# Helical minibinder variants against centipede phospholipase A2 SSD1043

This site on phospholipase A2 SSD1043, from Scolopendra dehaani, posed a problem of mixed chemistry. A helix bearing hydrophobic side chains lay beside a strand and loops rich in acidic residues, so a binder had to cover nonpolar surface while accommodating charges close by.

Target sequence: SLANFFFMTLTAAKRSPQEYDGYGNYCGWGGEGTPVDSIDRCCQVHDNCYGTVNENECGHYIRNVKLIDYDWHMEGTEIVCDPKDDACGRALCKCDKDIIDCFNENDKDYNPEYNKVIG

Starting sequence of the 90-residue minibinder: MSRGGRRRLRRLLRRIFLAALLRVARRKLARLAKKLETANEKQKEWILEDIKRVAEVLAAYGFSPEEFFAGHEDVRREFREYMRRKRARQ

Every structure and outcome described here was computed, and none was measured experimentally.

In the starting model, F17, L21, V24 and A25 on the binder's first helix, with V57 and Y61 on its second, covered the target helix around F6 and F7. Binder R23, R27 and R31 paired with target aspartates. Each design was compared with the parent sequence, meaning the best one up to that point.

## 1. K35R

Replacing lysine with arginine at position 35 of the binder's first helix was predicted to be advantageous. Neither side chain made a steady contact with the target, so the contacts did not explain the gain. The substitution, which preserved the positive charge, was carried forward.

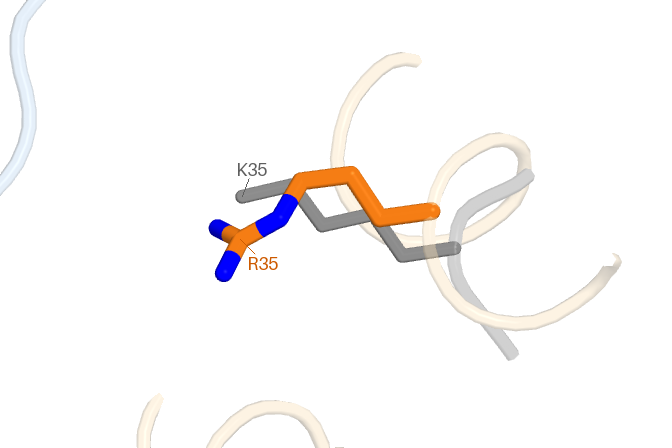
K35R is shown with the old side chain in gray and the new one in orange; target residues are blue in the close-ups, but none lay near enough to be drawn here. Here and below, any dashes link polar atoms that lie close in one sampled model; a bond that most other predictions lack is treated as absent in the text.

## 2. K34E and V57I

With K34E in the first helix and V57I in the second, predicted affinity was much higher. Binder position 34 had no lasting target contact in either form, while I57 lay against target F7 and L10 as valine had. Elsewhere, binder R35 settled against target H73, binder V24 left target N4, and binder R31 came near the like charge of target K84.

Isoleucine's extra carbon may have filled the hydrophobic patch better, but neither substitution was tested alone. Both entered the parent sequence.

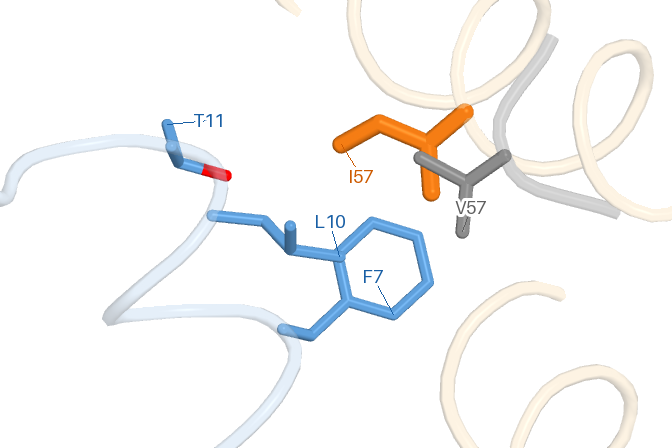
V57I is shown with target F7, L10 and T11.

## 3. R35N and I57W

The design combining R35N and I57W ranked far lower and was set aside. The short asparagine lost the arginine's contact with target H73. Tryptophan still met target F7 and L10, but neighboring binder V54 came away from F7. An oversized ring, the loss at H73 or both could have been responsible.

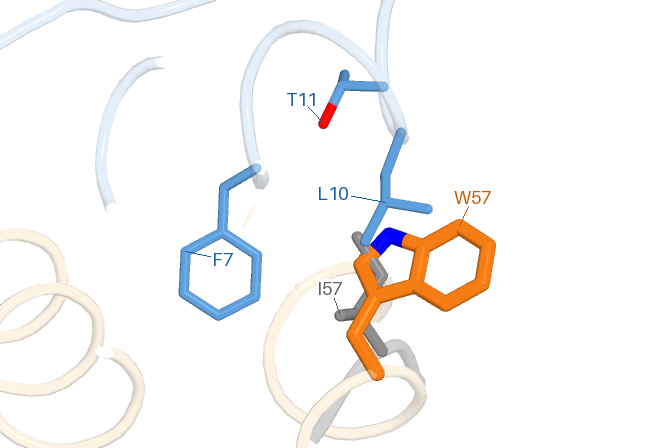
I57W is shown with target F7, L10 and T11.

## 4. F17Y and R35Y

Placing two tyrosines in the first helix, F17Y and R35Y, was expected to give a weaker binder. Y17 rested on target F6 just as phenylalanine had, whereas Y35 exchanged the contact with target H73 for a hydrogen bond to target D82. New salt bridges joined binder R31 to target D71 and binder E34 to target K84.

These added polar contacts did not improve the design. The cost may have come from a hydroxyl near hydrophobic surface or from removing the arginine, and neither substitution was kept.

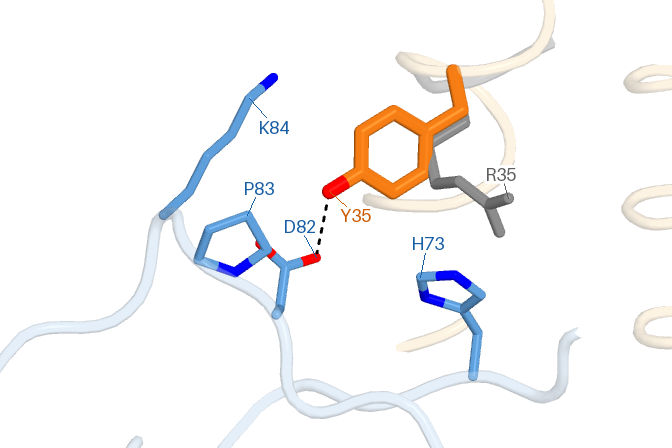
R35Y is shown with target H73, D82, P83 and K84.

## 5. A20V and R35Q

Together, A20V and R35Q in the first helix were predicted to be severely damaging. Binder residue 20 only grazed target A3, whether alanine or valine. Glutamine brushed target H73 and D82, where arginine had packed against H73. Binder V24 also lost target A3, and binder R27 gave up target Y70 and a salt bridge to D85 while gaining one to D69.

Valine favors helices less than alanine does, and glutamine removed a charge near acidic surface, so either could have contributed. The parent sequence stayed as it was.

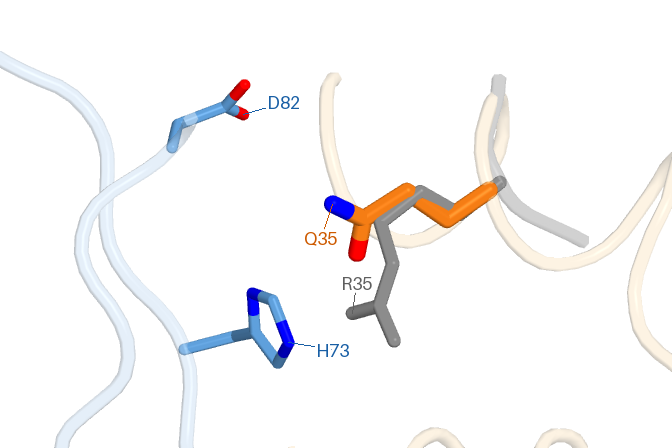
R35Q is shown with target H73 and D82.

## 6. V24E

V24E, in the first helix, was predicted to destabilize the complex greatly. Valine had sat against target A3 and F7, and with glutamate the binder could not be placed reliably on the target. There were therefore no new contacts to interpret, although the cost of burying a carboxylate against nonpolar side chains was a likely cause. Valine was retained.

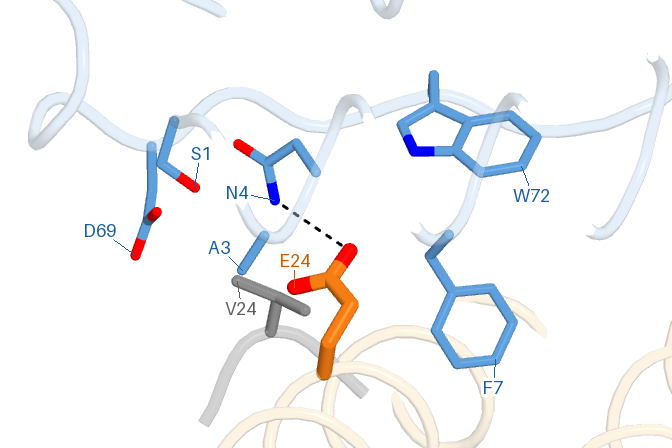
V24E is shown with target S1, A3, N4, F7, D69 and W72.

## 7. R31M and W46K

Predicted affinity was far lower when R31M in the first helix accompanied W46K in the second. Methionine kept the arginine's packing against target D71 but lost its packing and salt bridge with target D82. Tryptophan had leaned on target E75, whereas lysine only skimmed target M74. Binder R35 also left target H73.

Removing the positive charge near target K84 apparently did not offset these losses along the strand and loops. The separate effects remained unknown, and both substitutions were dropped.

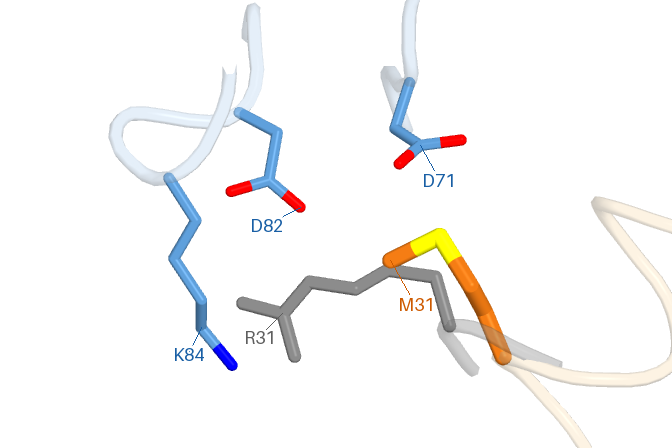
R31M is shown with target D71, D82 and K84.

## 8. L21W

The first-helix substitution L21W ranked lower than the parent sequence. Tryptophan kept leucine's contacts with target F6 and F7 and extended to A3. Around it, binder L58 gained target F7, but binder F17 lost target F6 and binder V54 lost target F7. The larger ring seemed to widen its own reach at its neighbors' expense, and leucine stayed.

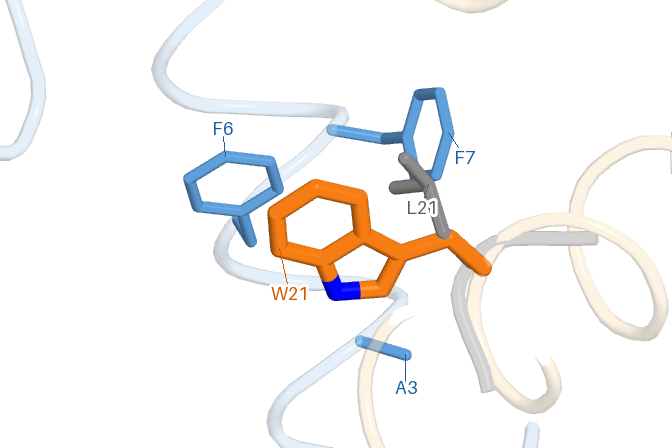
L21W is shown with target A3, F6 and F7.

## 9. R23H

The design carrying R23H in the first helix was expected to be a much weaker binder. The arginine's salt bridge with target D69 became a hydrogen bond, and binder V24 picked up target N4. Histidine is shorter and mostly uncharged at neutral pH, which suggested that this loop aspartate was better served by a long, positive partner. The substitution was not kept.

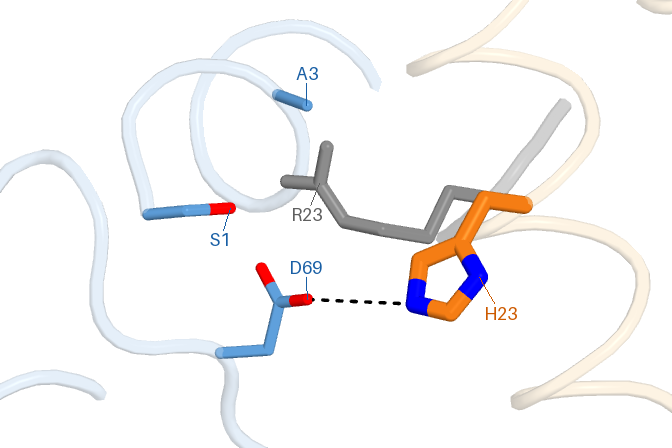
R23H is shown with target S1, A3 and D69.

## 10. V24Y

V24Y was predicted to be highly damaging. Tyrosine preserved valine's contacts with target A3 and F7, added packing against N4 and formed hydrogen bonds to target N4 and W72. Binder K28 reached target F7, and binder R27 and R31 gained salt bridges to target D69 and D71, respectively.

However, binder L21 lost target F6, while target D69 lost both its salt bridge with binder R23 and its packing with binder R27. Making room for the ring probably disturbed interactions worth more than those it added. Valine remained in the parent sequence.

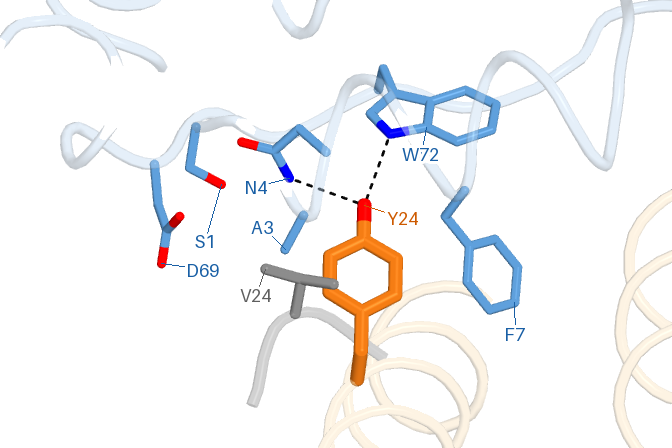
V24Y is shown with target S1, A3, N4, F7, D69 and W72.

## 11. A25L

With A25L in the first helix, the design ranked far lower. Leucine touched target F7, as alanine had, but binder L21 and V24 both lost that ring, and binder Y61 lost target F6. New contacts from binder V24 to target N4 and from binder K28 to target F7 did not compensate. Alanine, which was kept, probably allowed the helix to approach closely enough for its neighbors to pack.

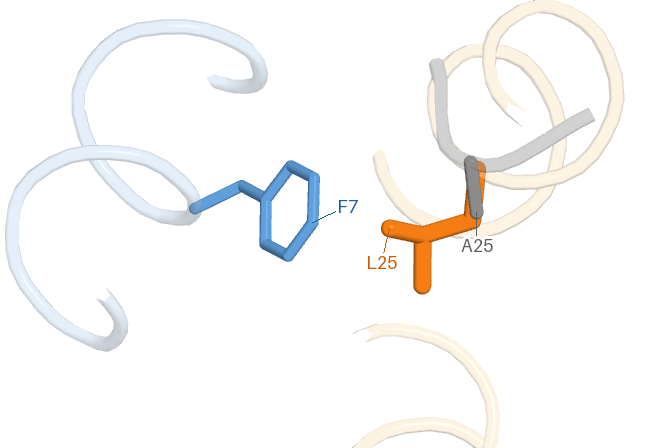
A25L is shown with target F7.

## 12. D50L and I57P

The second-helix pair D50L and I57P was predicted to destabilize the complex severely and was discarded. In the parent sequence, binder D50 had made a hydrogen bond to the backbone of target M74, and I57 had covered target F7 and L10. The variant yielded no trustworthy bound arrangement. Leucine's side chain cannot form that hydrogen bond and proline tends to break helices, so either substitution could have upset the interface.

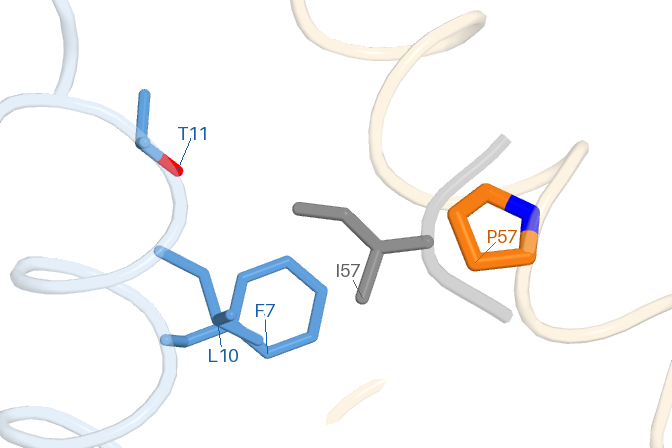
I57P is shown with target F7, L10 and T11, with the variant laid onto the pose of the parent sequence.

## 13. V54S

With V54S in the second helix, the design ranked far higher. Valine had packed against target F7, and serine made only a glancing contact. Binder K28 now lay against target F7 and H73, giving up its hydrogen bond to the backbone of target W72. Binder R31 switched its salt bridge from target D82 to D71, and binder L21 lost target F6.

The smaller side chain may have left room for K28 to settle between the target's helix and strand, although these mixed changes did not fully explain so large a gain. V54S joined the parent sequence.

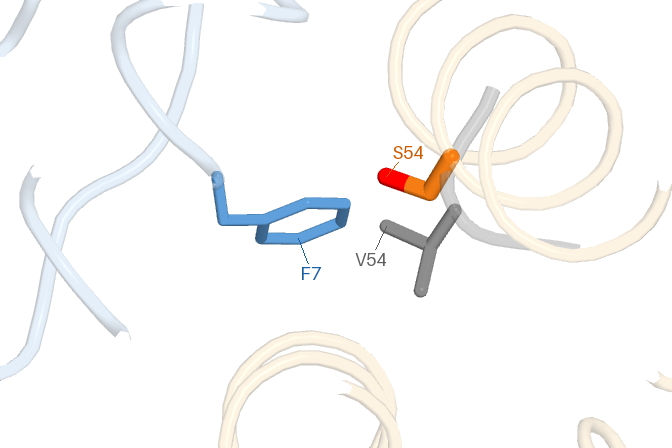
V54S is shown with target F7.

## 14. D50F

Predicted affinity was much lower with D50F. Aspartate had packed against target M74 and hydrogen-bonded to its backbone. Phenylalanine spread across target T11, W72, H73 and M74 but could not make that bond, while binder V24 lost target F7 and binder K28 lost target H73. A polar partner for the strand's backbone appeared to matter more than broad coverage, and aspartate was retained.

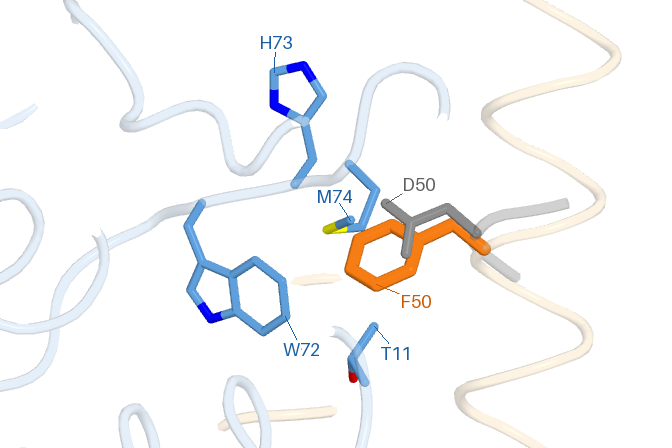
D50F is shown with target T11, W72, H73 and M74.

## 15. K28G

K28G, in the first helix, was expected to produce a far weaker binder. Lysine had stretched along target F7, W72 and H73, and glycine made no stable contact. Lysine's hydrocarbon stem suits aromatic surfaces, so lost packing was a plausible cause, possibly compounded by glycine's tendency to loosen helices. The parent sequence was unchanged.

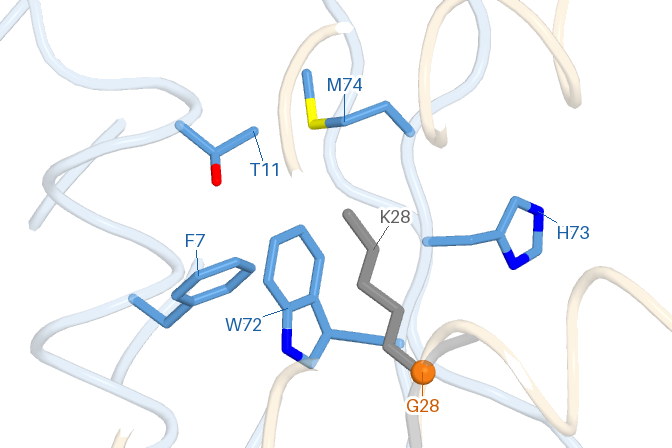
K28G is shown with target F7, T11, W72, H73 and M74.

## 16. R23P

R23P was predicted to be damaging and was not adopted. Proline had no steady target contact, so the salt bridge to target D69 disappeared, and binder Y61 also lost target F6. Nearer the binder's N-terminus, L9 met target W29, while R10 paired with target D21 and touched target V117.

Proline may have bent or shifted the first helix. The new contacts could explain why the penalty was milder than for histidine, although the two designs had different parent sequences.

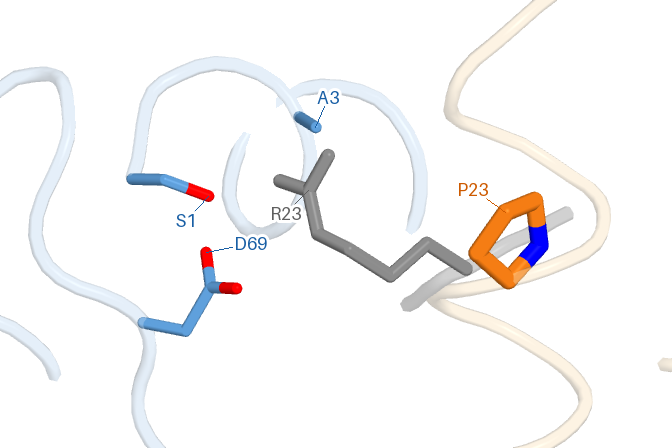
R23P is shown with target S1, A3 and D69.

## The final design and the target's preferences

Design 13 was the best overall. It carried K34E, K35R, V54S and V57I, ranked far higher than the starting sequence and had a confidently predicted interface.

Final sequence: MSRGGRRRLRRLLRRIFLAALLRVARRKLARLAERLETANEKQKEWILEDIKRSAEILAAYGFSPEEFFAGHEDVRREFREYMRRKRARQ

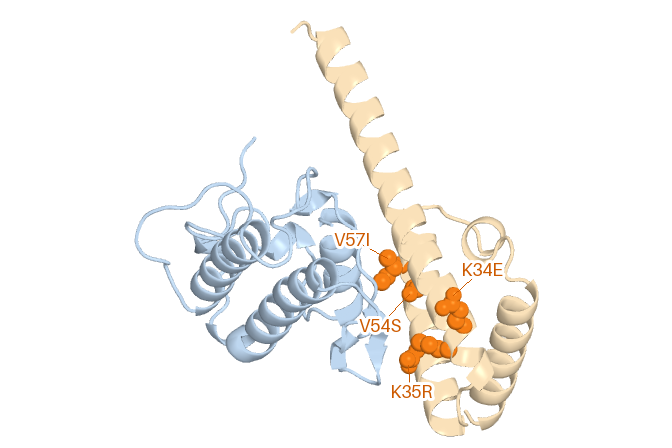
The whole final complex is shown with the target in pale blue, the binder in pale orange and the side chains that differ from the start as orange spheres.

Over the target's hydrophobic helix, the predictions favored modest side chains that fitted together. Binder L21, V24, A25 and I57 surrounded target F7, with a small serine at position 54, while the binder's aromatic F17 and Y61 covered target F6. Binder K28 spanned target F7, W72 and H73, and binder R53 rested on target T11.

Along the loops and strand, the predictions favored long, positive side chains and a polar partner for the backbone. Binder R23 paired with target D69, binder R27 and R31 with target D71, and binder R35 with target E75 while also engaging H73. Binder D50 hydrogen-bonded to the backbone of target M74, and binder W46 lay against target E75.

The changes to avoid, judging by predictions for single substitutions, were extra bulk at binder positions 21, 24 and 25, a negative charge at 24, an aromatic ring in place of D50, and loss of the R23 or K28 side chain. The evidence against replacing R31, R35 or W46, or putting tryptophan or proline at 57, came only from paired substitutions and was less certain. Overall, the predictions favored compact packing around target F7, bordered by arginines able to reach the target's acidic residues.